# Substitutions in a nanobody against a plasmid stabilization protein

The target is a bacterial plasmid stabilization protein, or possibly one domain of it. Its binding site spans a strand, helices and a loop, and mixes charged and hydrophobic side chains.

Target sequence: MYKILIKKSAEKDIDGINEPYLSAIINDIESLKENPRNINVKKLVNKSNEYRLRVGDYRVLFFIEEEEKVIKISRVIHRKDAYK

The binder is a 125-residue nanobody that meets this site with its CDR2 and CDR3 loops.

Starting sequence: DVQLVESGGGLVNPGGSLRLSCAASGRTVSDLNMGWFRQAPGKEREFVVAIRRTGKTFDAVSLEGRFTISRDNAKNTVYLQINSLRPEDTAVYYCASRDPNYLRDLRLPSSYEYWGQGTLVTVSS

A model of the two together, with the target as the first chain:
């Protein structure tokens, strides 16, 4: 099982997200503990060890430190802002 | 290794106001996610209000904005301001904390690691 940590940048992102979207994001992030490479996850091209989890219109960006079984959530951004 | 001690409970008249305190030790309140819950006799512990480490606050919608959380970092204390008190607000009020590095739904009691012993608020009918 993976340990999920949230970076300060993602904490800041979450401050701007209201219900019901925040609860959905939290629930889907929790599912990464058992399977960090599920159907909603894609590895980011041209970036080392970075992944994206899709939750509706939001994208959760994270890193996997495999030896330590740690997932670090770095950003939670709306898809309209994800490619800017 | 967080210890939480609530105080400020007592008997109040309907329509009055009360401020509860939650003194923390072991960790700095500005580095924690903190919440207030309450439990009336014969009922389950219910969410009142929380504050994330970032300072963002959110409350139970059913309480109609009558409950406000704040922090005093110099005193390492979190407060619950209760306004427009009603008899149905009679309950034991609990302070709780959670390590902010783990994202949890702070409206759920199961998301919190450390709890105070509670302070009783009685609103006369």
């Amino acid at each position: 099982m993976y340990k999920i940590l949230i970076k300060k940048s993602a904490e800041k992102d979450i401050d701007g997200i209201n219900e019901p979207y925040l609860s959905a994001i939290i629930n889907d992030i929790e599912s990464l503990k058992e399977n960090p490479r599920n159907i909603n996850v894609k590895k980011l091209v041209n970036k080392s060890n970075e992944y994206r989890l899709r939750v509706g219109d939001y994208r959760v960006l994270f890193f996997i430190e495999e030896e330590e079984k740690v997932i670090k959530i770095s950003r939670v951004i709306h898809r309209k802002d994800a490619y800017k | 290794d967080v210890q939480l001690v609530e105080s400020g409970g007592g008997l109040v008249n309907p329509g009055g106001s009360l401020r509860l305190s939650c003194a923390a030790s072991g960790r700095t309140v500005s580095d924690l996610n903190m919440g207030w819950f309450r439990q009336a006799p014969g009922k389950e512990r219910e969410f009142v209000v929380a504050i994330r480490r970032t300072g963002k606050t959110f409350d139970a919608v059913s309480l109609e904005g009558r409950f406000t959380i704040s922090r005093d970092n110099a005193k390492n204390t979190v407060y619950l301001q209760i306004n427009s008190l009603r008899p149905e607000d009679t309950a034991v009020y609990y302070c709780a904390s959670r390590d902010p590095n783990y994202l949890r739904d702070l409206r759920l009691p199961s998301s919190y690691e450390y709890w105070g012993q509670g302070t009783l608020v009685t609103v006369s009918s």

All structures and binding effects here come from computation, not experiment. Residues are numbered sequentially along each chain, not by an antibody scheme. Each round makes substitutions in the binder and is compared with the parent sequence, the best design up to that point.

## Round 1: Arg52Ile, Leu103Tyr, Arg104Asn

Does binding survive Arg52Ile, Leu103Tyr and Arg104Asn intact?

Prediction: No, it weakens.

In the parent sequence, Arg52 (CDR2) and Arg104 (CDR3) form salt bridges with the target's Asp15 and Glu30, while Leu103 (CDR3) rests against its Ile6 and Ile26. Neutral replacements cannot keep those bridges, a plausible cost, but the variant's position is too uncertain to tell.

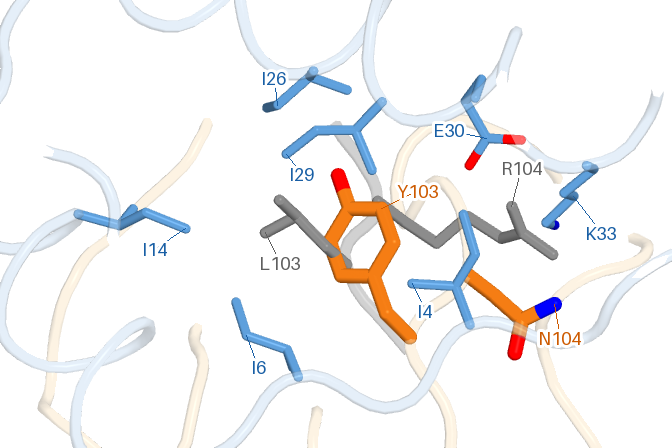
Leu103Tyr and Arg104Asn near target Ile6, Ile26 and Glu30, with old side chains gray, new ones orange and target residues blue. These views use one predicted model apiece and draw its polar contacts as dashes; a bond that most other predictions lack is treated as absent in the text.

## Round 2: Arg53His, Lys56Arg

Do Arg53His and Lys56Arg leave the binder's affinity intact?

Prediction: No, affinity drops sharply.

In CDR2, Arg53 pairs with the target's Glu11, and Lys56 hydrogen-bonds to the backbone of its Asp15. No reliable complex emerges for the variant. Histidine, shorter and mostly uncharged, probably substitutes poorly, though Lys56Arg may contribute.

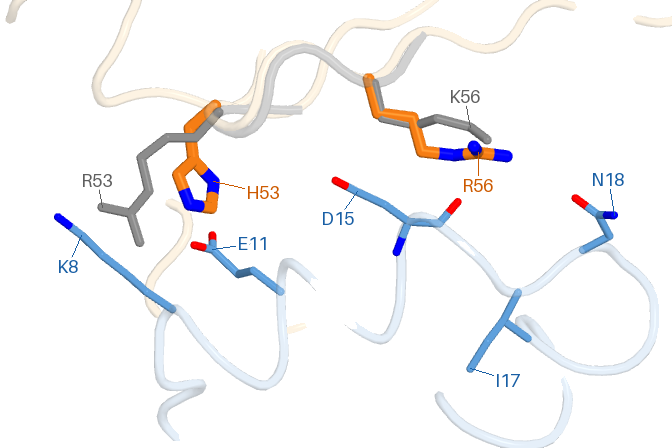
Arg53His and Lys56Arg, overlaid on the earlier design's pose, near target Glu11 and Asp15.

## Round 3: Leu103Phe

What does Leu103Phe do to the strength of the complex?

Prediction: It weakens it.

An aromatic ring replaces the leucine lying against the target's Ile6 and Ile26. Both side chains are hydrophobic, and with the variant's placement uncertain, contacts offer no explanation.

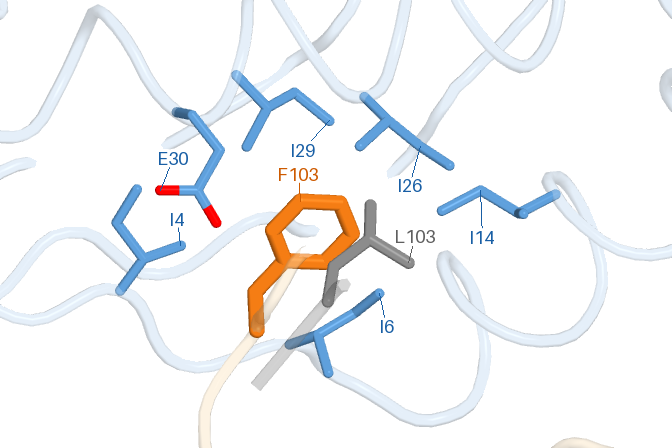
Leu103Phe near target Ile6, Ile26 and Ile29.

## Round 4: Arg53Tyr

Is binding lower or higher after Arg53Tyr?

Prediction: Much lower.

Tyrosine cannot reproduce the salt bridge between Arg53 and the target's Glu11. The variant has no dependable pose, but this lone substitution, taken with round 2, suggests that the positive charge matters.

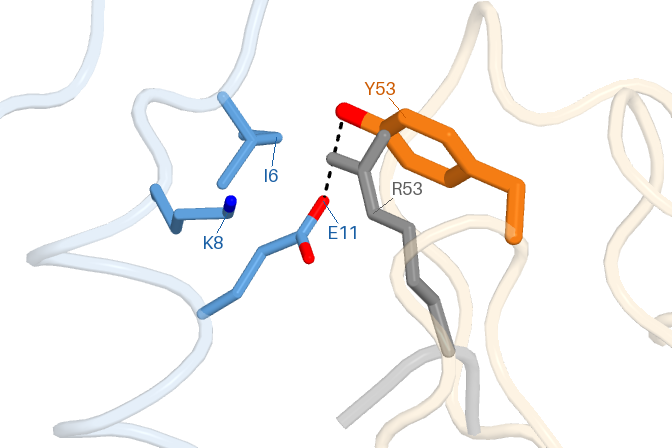
Arg53Tyr near target Lys8 and Glu11.

## Round 5: Arg52His, Asn101Phe, Leu103Trp

Would Arg52His, Asn101Phe and Leu103Trp hurt the binder's grip?

Prediction: Yes, they would weaken it greatly.

Arg52's bridge to the target's Asp15 is at risk, and bulky rings replace both Leu103 and CDR3's Asn101, whose backbone hydrogen-bonds to the target's Ile6. Lost charge or crowding could be responsible; the modelled complex is too uncertain to say.

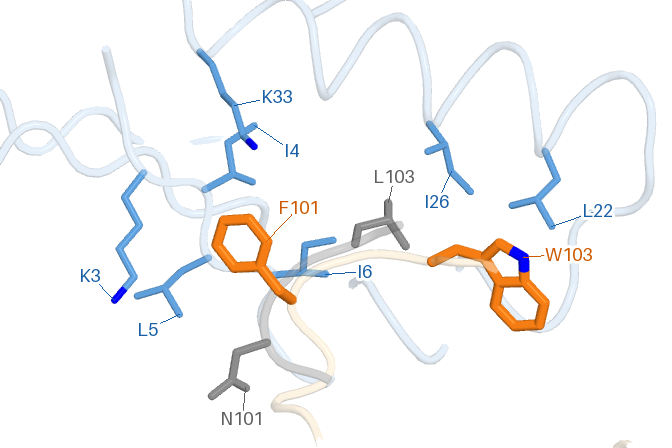
Asn101Phe and Leu103Trp near target Leu5, Ile6 and Ile26.

## Round 6: Thr54Arg, Asp105Asn

In short, what is the expected effect of Thr54Arg and Asp105Asn?

Prediction: They enhance binding, and both are carried forward.

In CDR2, Thr54 touches the target's Glu11 and hydrogen-bonds to its Asp15. Arg54 touches both and forms a salt bridge with Asp15, which may outweigh lying against the target's like-charged Lys12. CDR3 position 105 only grazes the target, before and after.

Elsewhere, Leu103 reaches the target's Ile29, while Tyr102 and Arg107 lose hydrogen bonds to its Lys3 and Ser23.

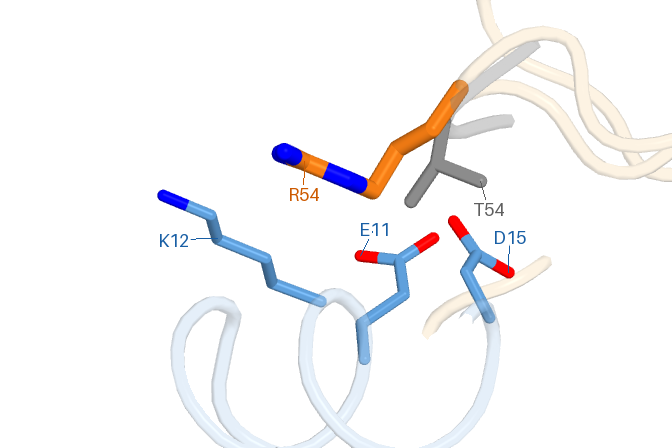
Thr54Arg near target Glu11, Lys12 and Asp15.

## Round 7: Arg52Lys, Arg104Trp

Does binding come through Arg52Lys and Arg104Trp intact?

Prediction: No, it weakens severely.

Lysine keeps the charge facing the target's Asp15 but lacks arginine's reach and forked tip. Tryptophan removes a charge near the target's Glu30. Either could matter, and the variant cannot be placed with confidence.

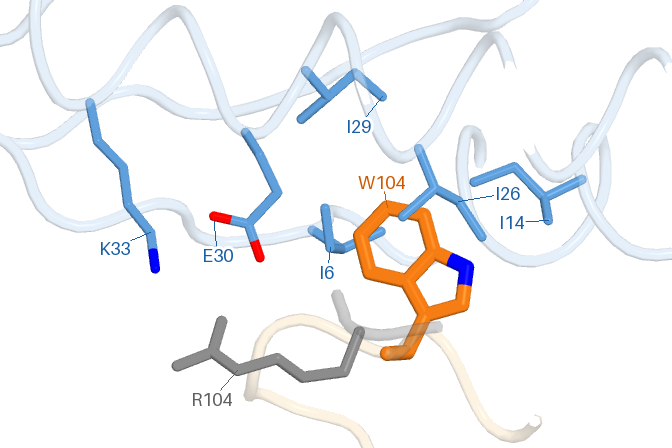
Arg104Trp near target Ile26, Glu30 and Lys33.

## Round 8: Leu108Lys

Does Leu108Lys leave affinity intact?

Prediction: Yes, it stays about the same.

Leu108, in CDR3, has no lasting contact with the target, and lysine merely brushes the target's Asn27. The new charge finds no partner, and the parent sequence stays unchanged.

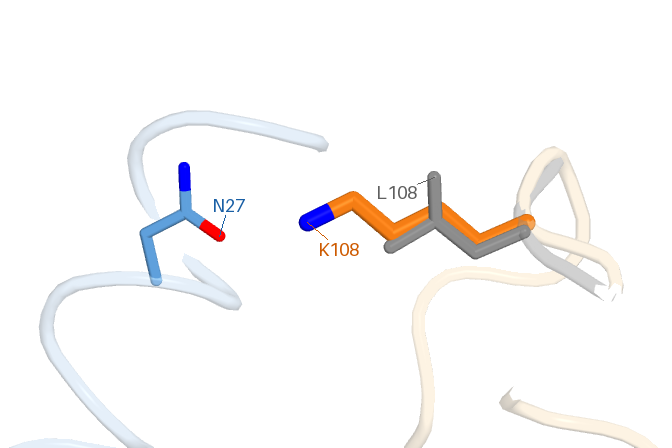
Leu108Lys near target Asn27.

## Round 9: Asn101Lys, Leu103Phe

What do Asn101Lys and Leu103Phe do to the strength of the complex?

Prediction: They strengthen it, and both enter the parent sequence.

Lys101 keeps the backbone hydrogen bond to the target's Ile6. Phe103 retains leucine's contacts with the target's Ile6, Ile26 and Ile29, adds Ile4, Ile14 and Glu30, and bonds backbone to backbone with Ile4. Asn105 also settles against the target's Ile26 and hydrogen-bonds to its Glu30.

The ring appears to fill the hydrophobic patch better. Since it loses ground in round 3, any benefit probably depends on Lys101, the round 6 substitutions, or both.

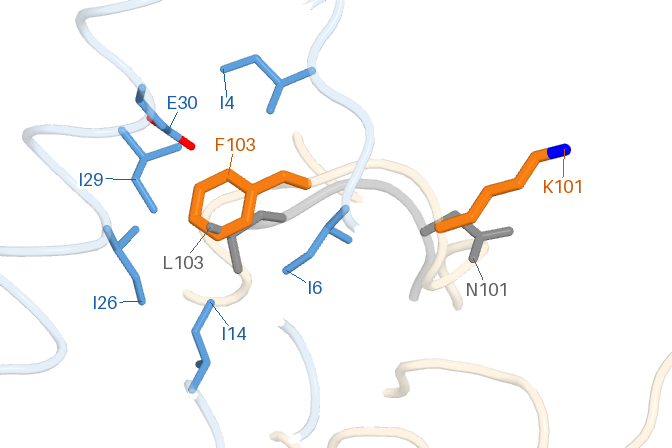
Asn101Lys and Leu103Phe near target Ile4, Ile6, Ile14 and Ile26.

## Round 10: Phe58Ile, Arg98Asn, Leu108Lys

Is binding lower or higher after Phe58Ile, Arg98Asn and Leu108Lys?

Prediction: Higher, so all three are kept.

Positions 58 (CDR2) and 98 (CDR3) make no steady target contact in either form. Lys108 now forms a salt bridge with the target's Glu30, where Asn105 trades its hydrogen bond for packing. The bridge may help, but its absence in round 8 suggests that it depends on the surrounding sequence.

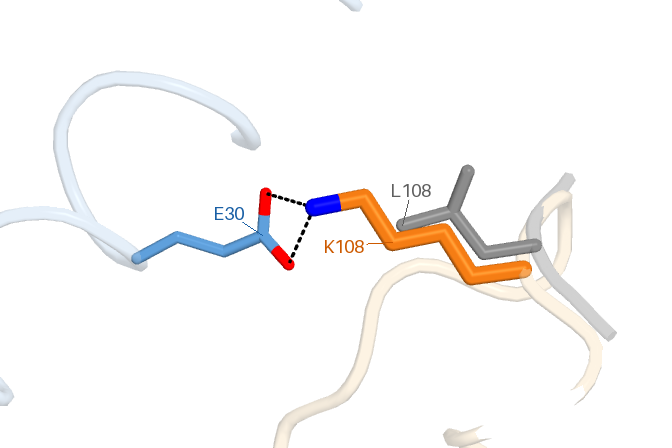
Leu108Lys near target Glu30.

## Round 11: Pro100Lys, Arg107Lys

Would Pro100Lys and Arg107Lys hurt the binder's hold on the target?

Prediction: Yes, very much.

Both CDR3 residues make only glancing contacts in this parent sequence, Pro100 with the target's Ile6 and Glu11, and Arg107 with its Glu19. These hardly explain the loss, and the variant's pose is unresolved. Removing proline may loosen the loop.

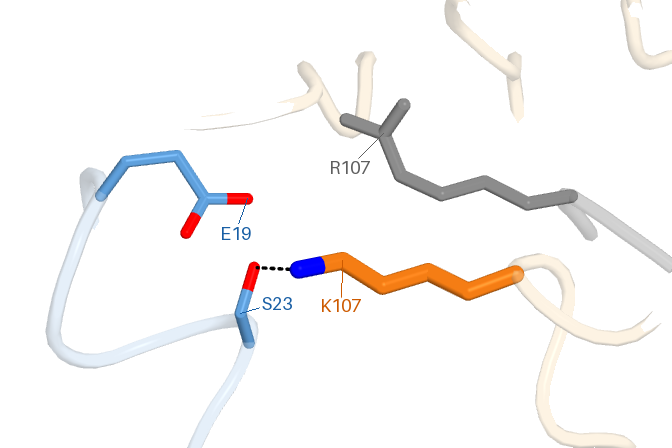
Arg107Lys near target Glu19 and Ser23.

## Round 12: Arg53Met, Lys56Ile

Briefly, what effect should Arg53Met and Lys56Ile have?

Prediction: They greatly diminish binding.

Hydrophobic side chains can replace neither Arg53's salt bridge with the target's Glu11 nor Lys56's hydrogen bond, now to the backbone of its Ile17. No trustworthy pose results, but the outcome fits the earlier losses at position 53.

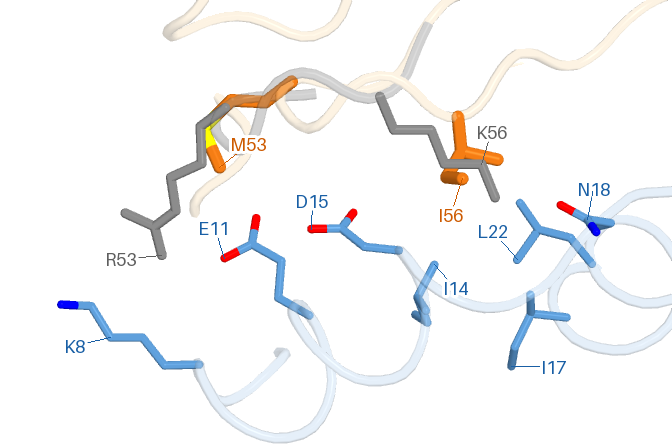
Arg53Met and Lys56Ile near target Glu11, Asp15 and Ile17.

## Round 13: Asn98Leu

Does binding survive Asn98Leu intact?

Prediction: Yes, and it improves, so Leu98 is retained.

Neither side chain has a stable target contact. Elsewhere, Arg53 approaches the target's like-charged Lys8, and Asn105 leaves its Glu30. Neither shift explains the gain; leucine may act indirectly by supporting the shape of CDR3.

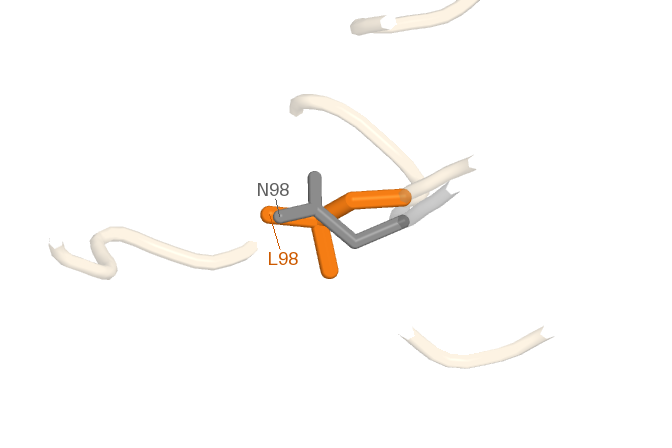
Asn98Leu, with no target residue close enough to draw.

## Round 14: Arg54Tyr, Phe103Met, Arg107Lys

Do Arg54Tyr, Phe103Met and Arg107Lys leave affinity intact?

Prediction: No, it falls steeply.

Met103 keeps phenylalanine's contacts, and Lys107 keeps the salt bridge that Arg107 now makes with the target's Glu19. Tyr54 still touches the target's Glu11 and Lys12 but loses Asp15, while Asn105 slips off its Ile26. The missing Asp15 bridge is the likeliest cause, though it is not tested alone.

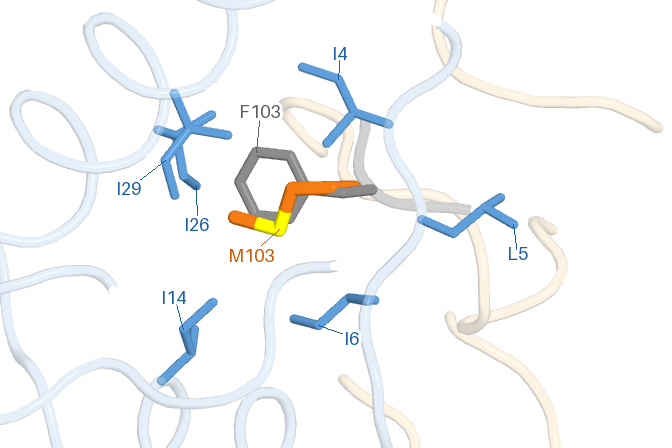
Phe103Met near target Ile4, Ile6, Ile14 and Ile26.

## Round 15: Arg52Ser, Lys108Ser

What do Arg52Ser and Lys108Ser do to the strength of the complex?

Prediction: They weaken it greatly.

Ser52 scarcely reaches the target's Asp15, and Ser108 loses touch with its Glu30. Lys56 also stops packing against Asp15. Short, neutral serines give up both salt bridges, which probably accounts for the decline.

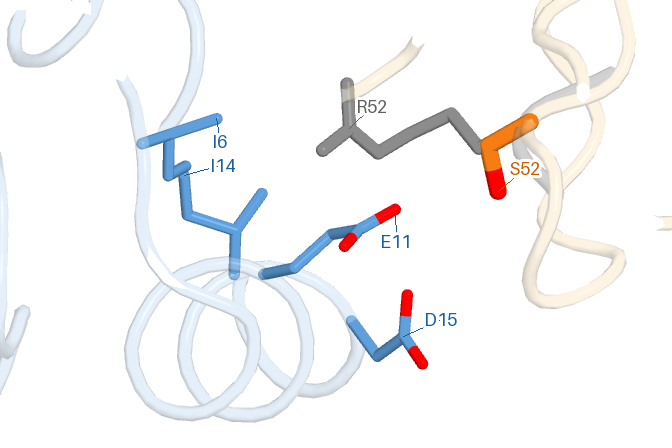
Arg52Ser near target Glu11 and Asp15.

## Round 16: Arg54Asp, Lys56Leu

Is binding lower or higher after Arg54Asp and Lys56Leu?

Prediction: Far lower.

Aspartate puts a negative charge where Arg54 meets the target's Glu11 and Asp15, and leucine's side chain cannot make Lys56's hydrogen bonds to the target backbone at Asp15 and Ile17. Repulsion and lost bonds are plausible causes, although the variant's placement is uncertain.

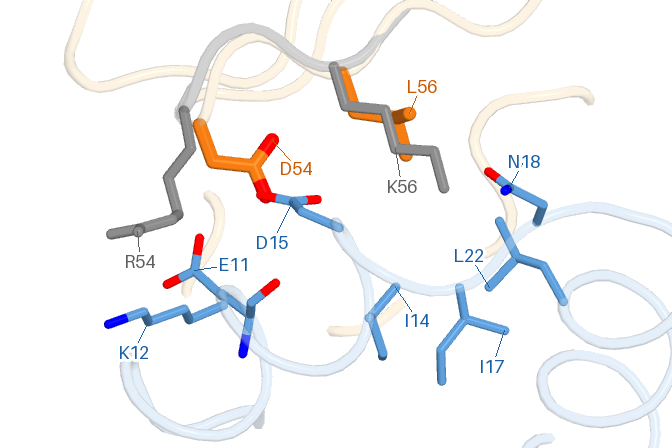
Arg54Asp and Lys56Leu, overlaid on the earlier design's pose, near target Glu11, Asp15 and Ile17.

## Round 17: Tyr102Arg

Would Tyr102Arg hurt the binder's grip?

Prediction: Yes, it would weaken it severely.

Tyr102, in CDR3, lies against the target's Lys3 and Leu5. Arginine loses that packing and sets a positive charge beside Lys3. The disturbance seems to spread: Phe103, Lys56 and Lys108 lose their bonds to the target's Ile4, Ile17 and Glu30, respectively.

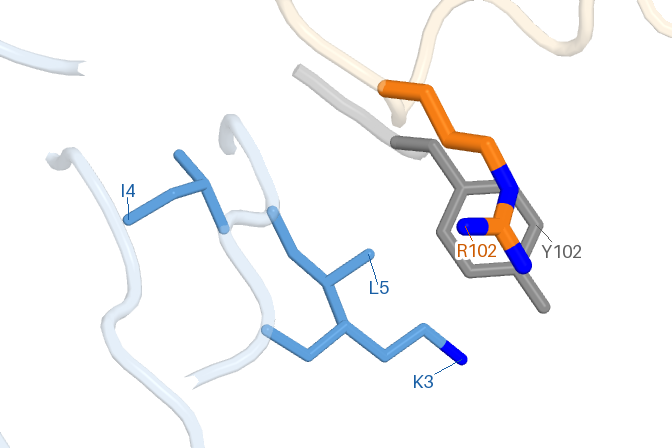
Tyr102Arg near target Lys3, Ile4 and Leu5.

## The resulting design

The best design comes from round 13 and carries Thr54Arg, Phe58Ile, Arg98Leu, Asn101Lys, Leu103Phe, Asp105Asn and Leu108Lys. It is predicted to bind far better than the start, with a confidently modelled interface.

Final sequence: DVQLVESGGGLVNPGGSLRLSCAASGRTVSDLNMGWFRQAPGKEREFVVAIRRRGKTIDAVSLEGRFTISRDNAKNTVYLQINSLRPEDTAVYYCASLDPKYFRNLRKPSSYEYWGQGTLVTVSS

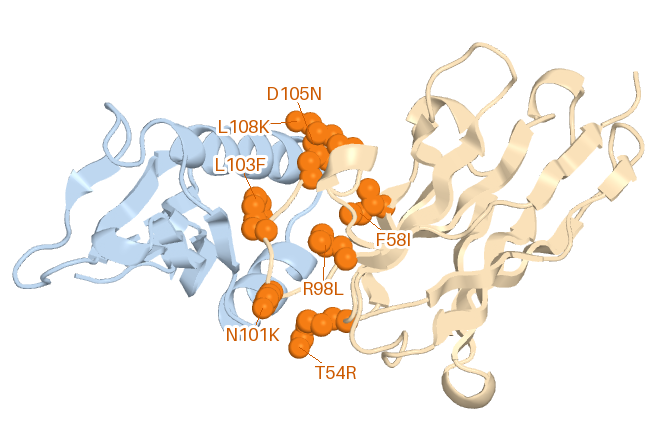
The whole final complex, with the target pale blue, the binder pale orange and side chains that differ from the start as orange spheres.

## What this target wants from a binder

The predictions favor long, positive side chains facing the target's acidic residues. In CDR2, Arg53 pairs with Glu11, Arg52 and Arg54 pair with Asp15, and Lys56 bonds to the nearby target backbone. In CDR3, Arg107 and Lys108 reach the target's Glu19 and Glu30.

They also favor a CDR3 that lies along the target's strand, with backbone hydrogen bonds from positions 101 and 103, tyrosine at 102, and phenylalanine at 103 among the target's isoleucines. That phenylalanine appears in an improved design only alongside Arg54, Lys101 and Asn105. Away from the interface, leucine is preferred to asparagine at 98.

The predictions discourage stripping positive charge from CDR2 or adding it at 102, opposite the target's Lys3. Even swaps between arginine and lysine at 52, 56 and 107 deserve caution: they occur only in variants predicted to bind worse, though always with other substitutions.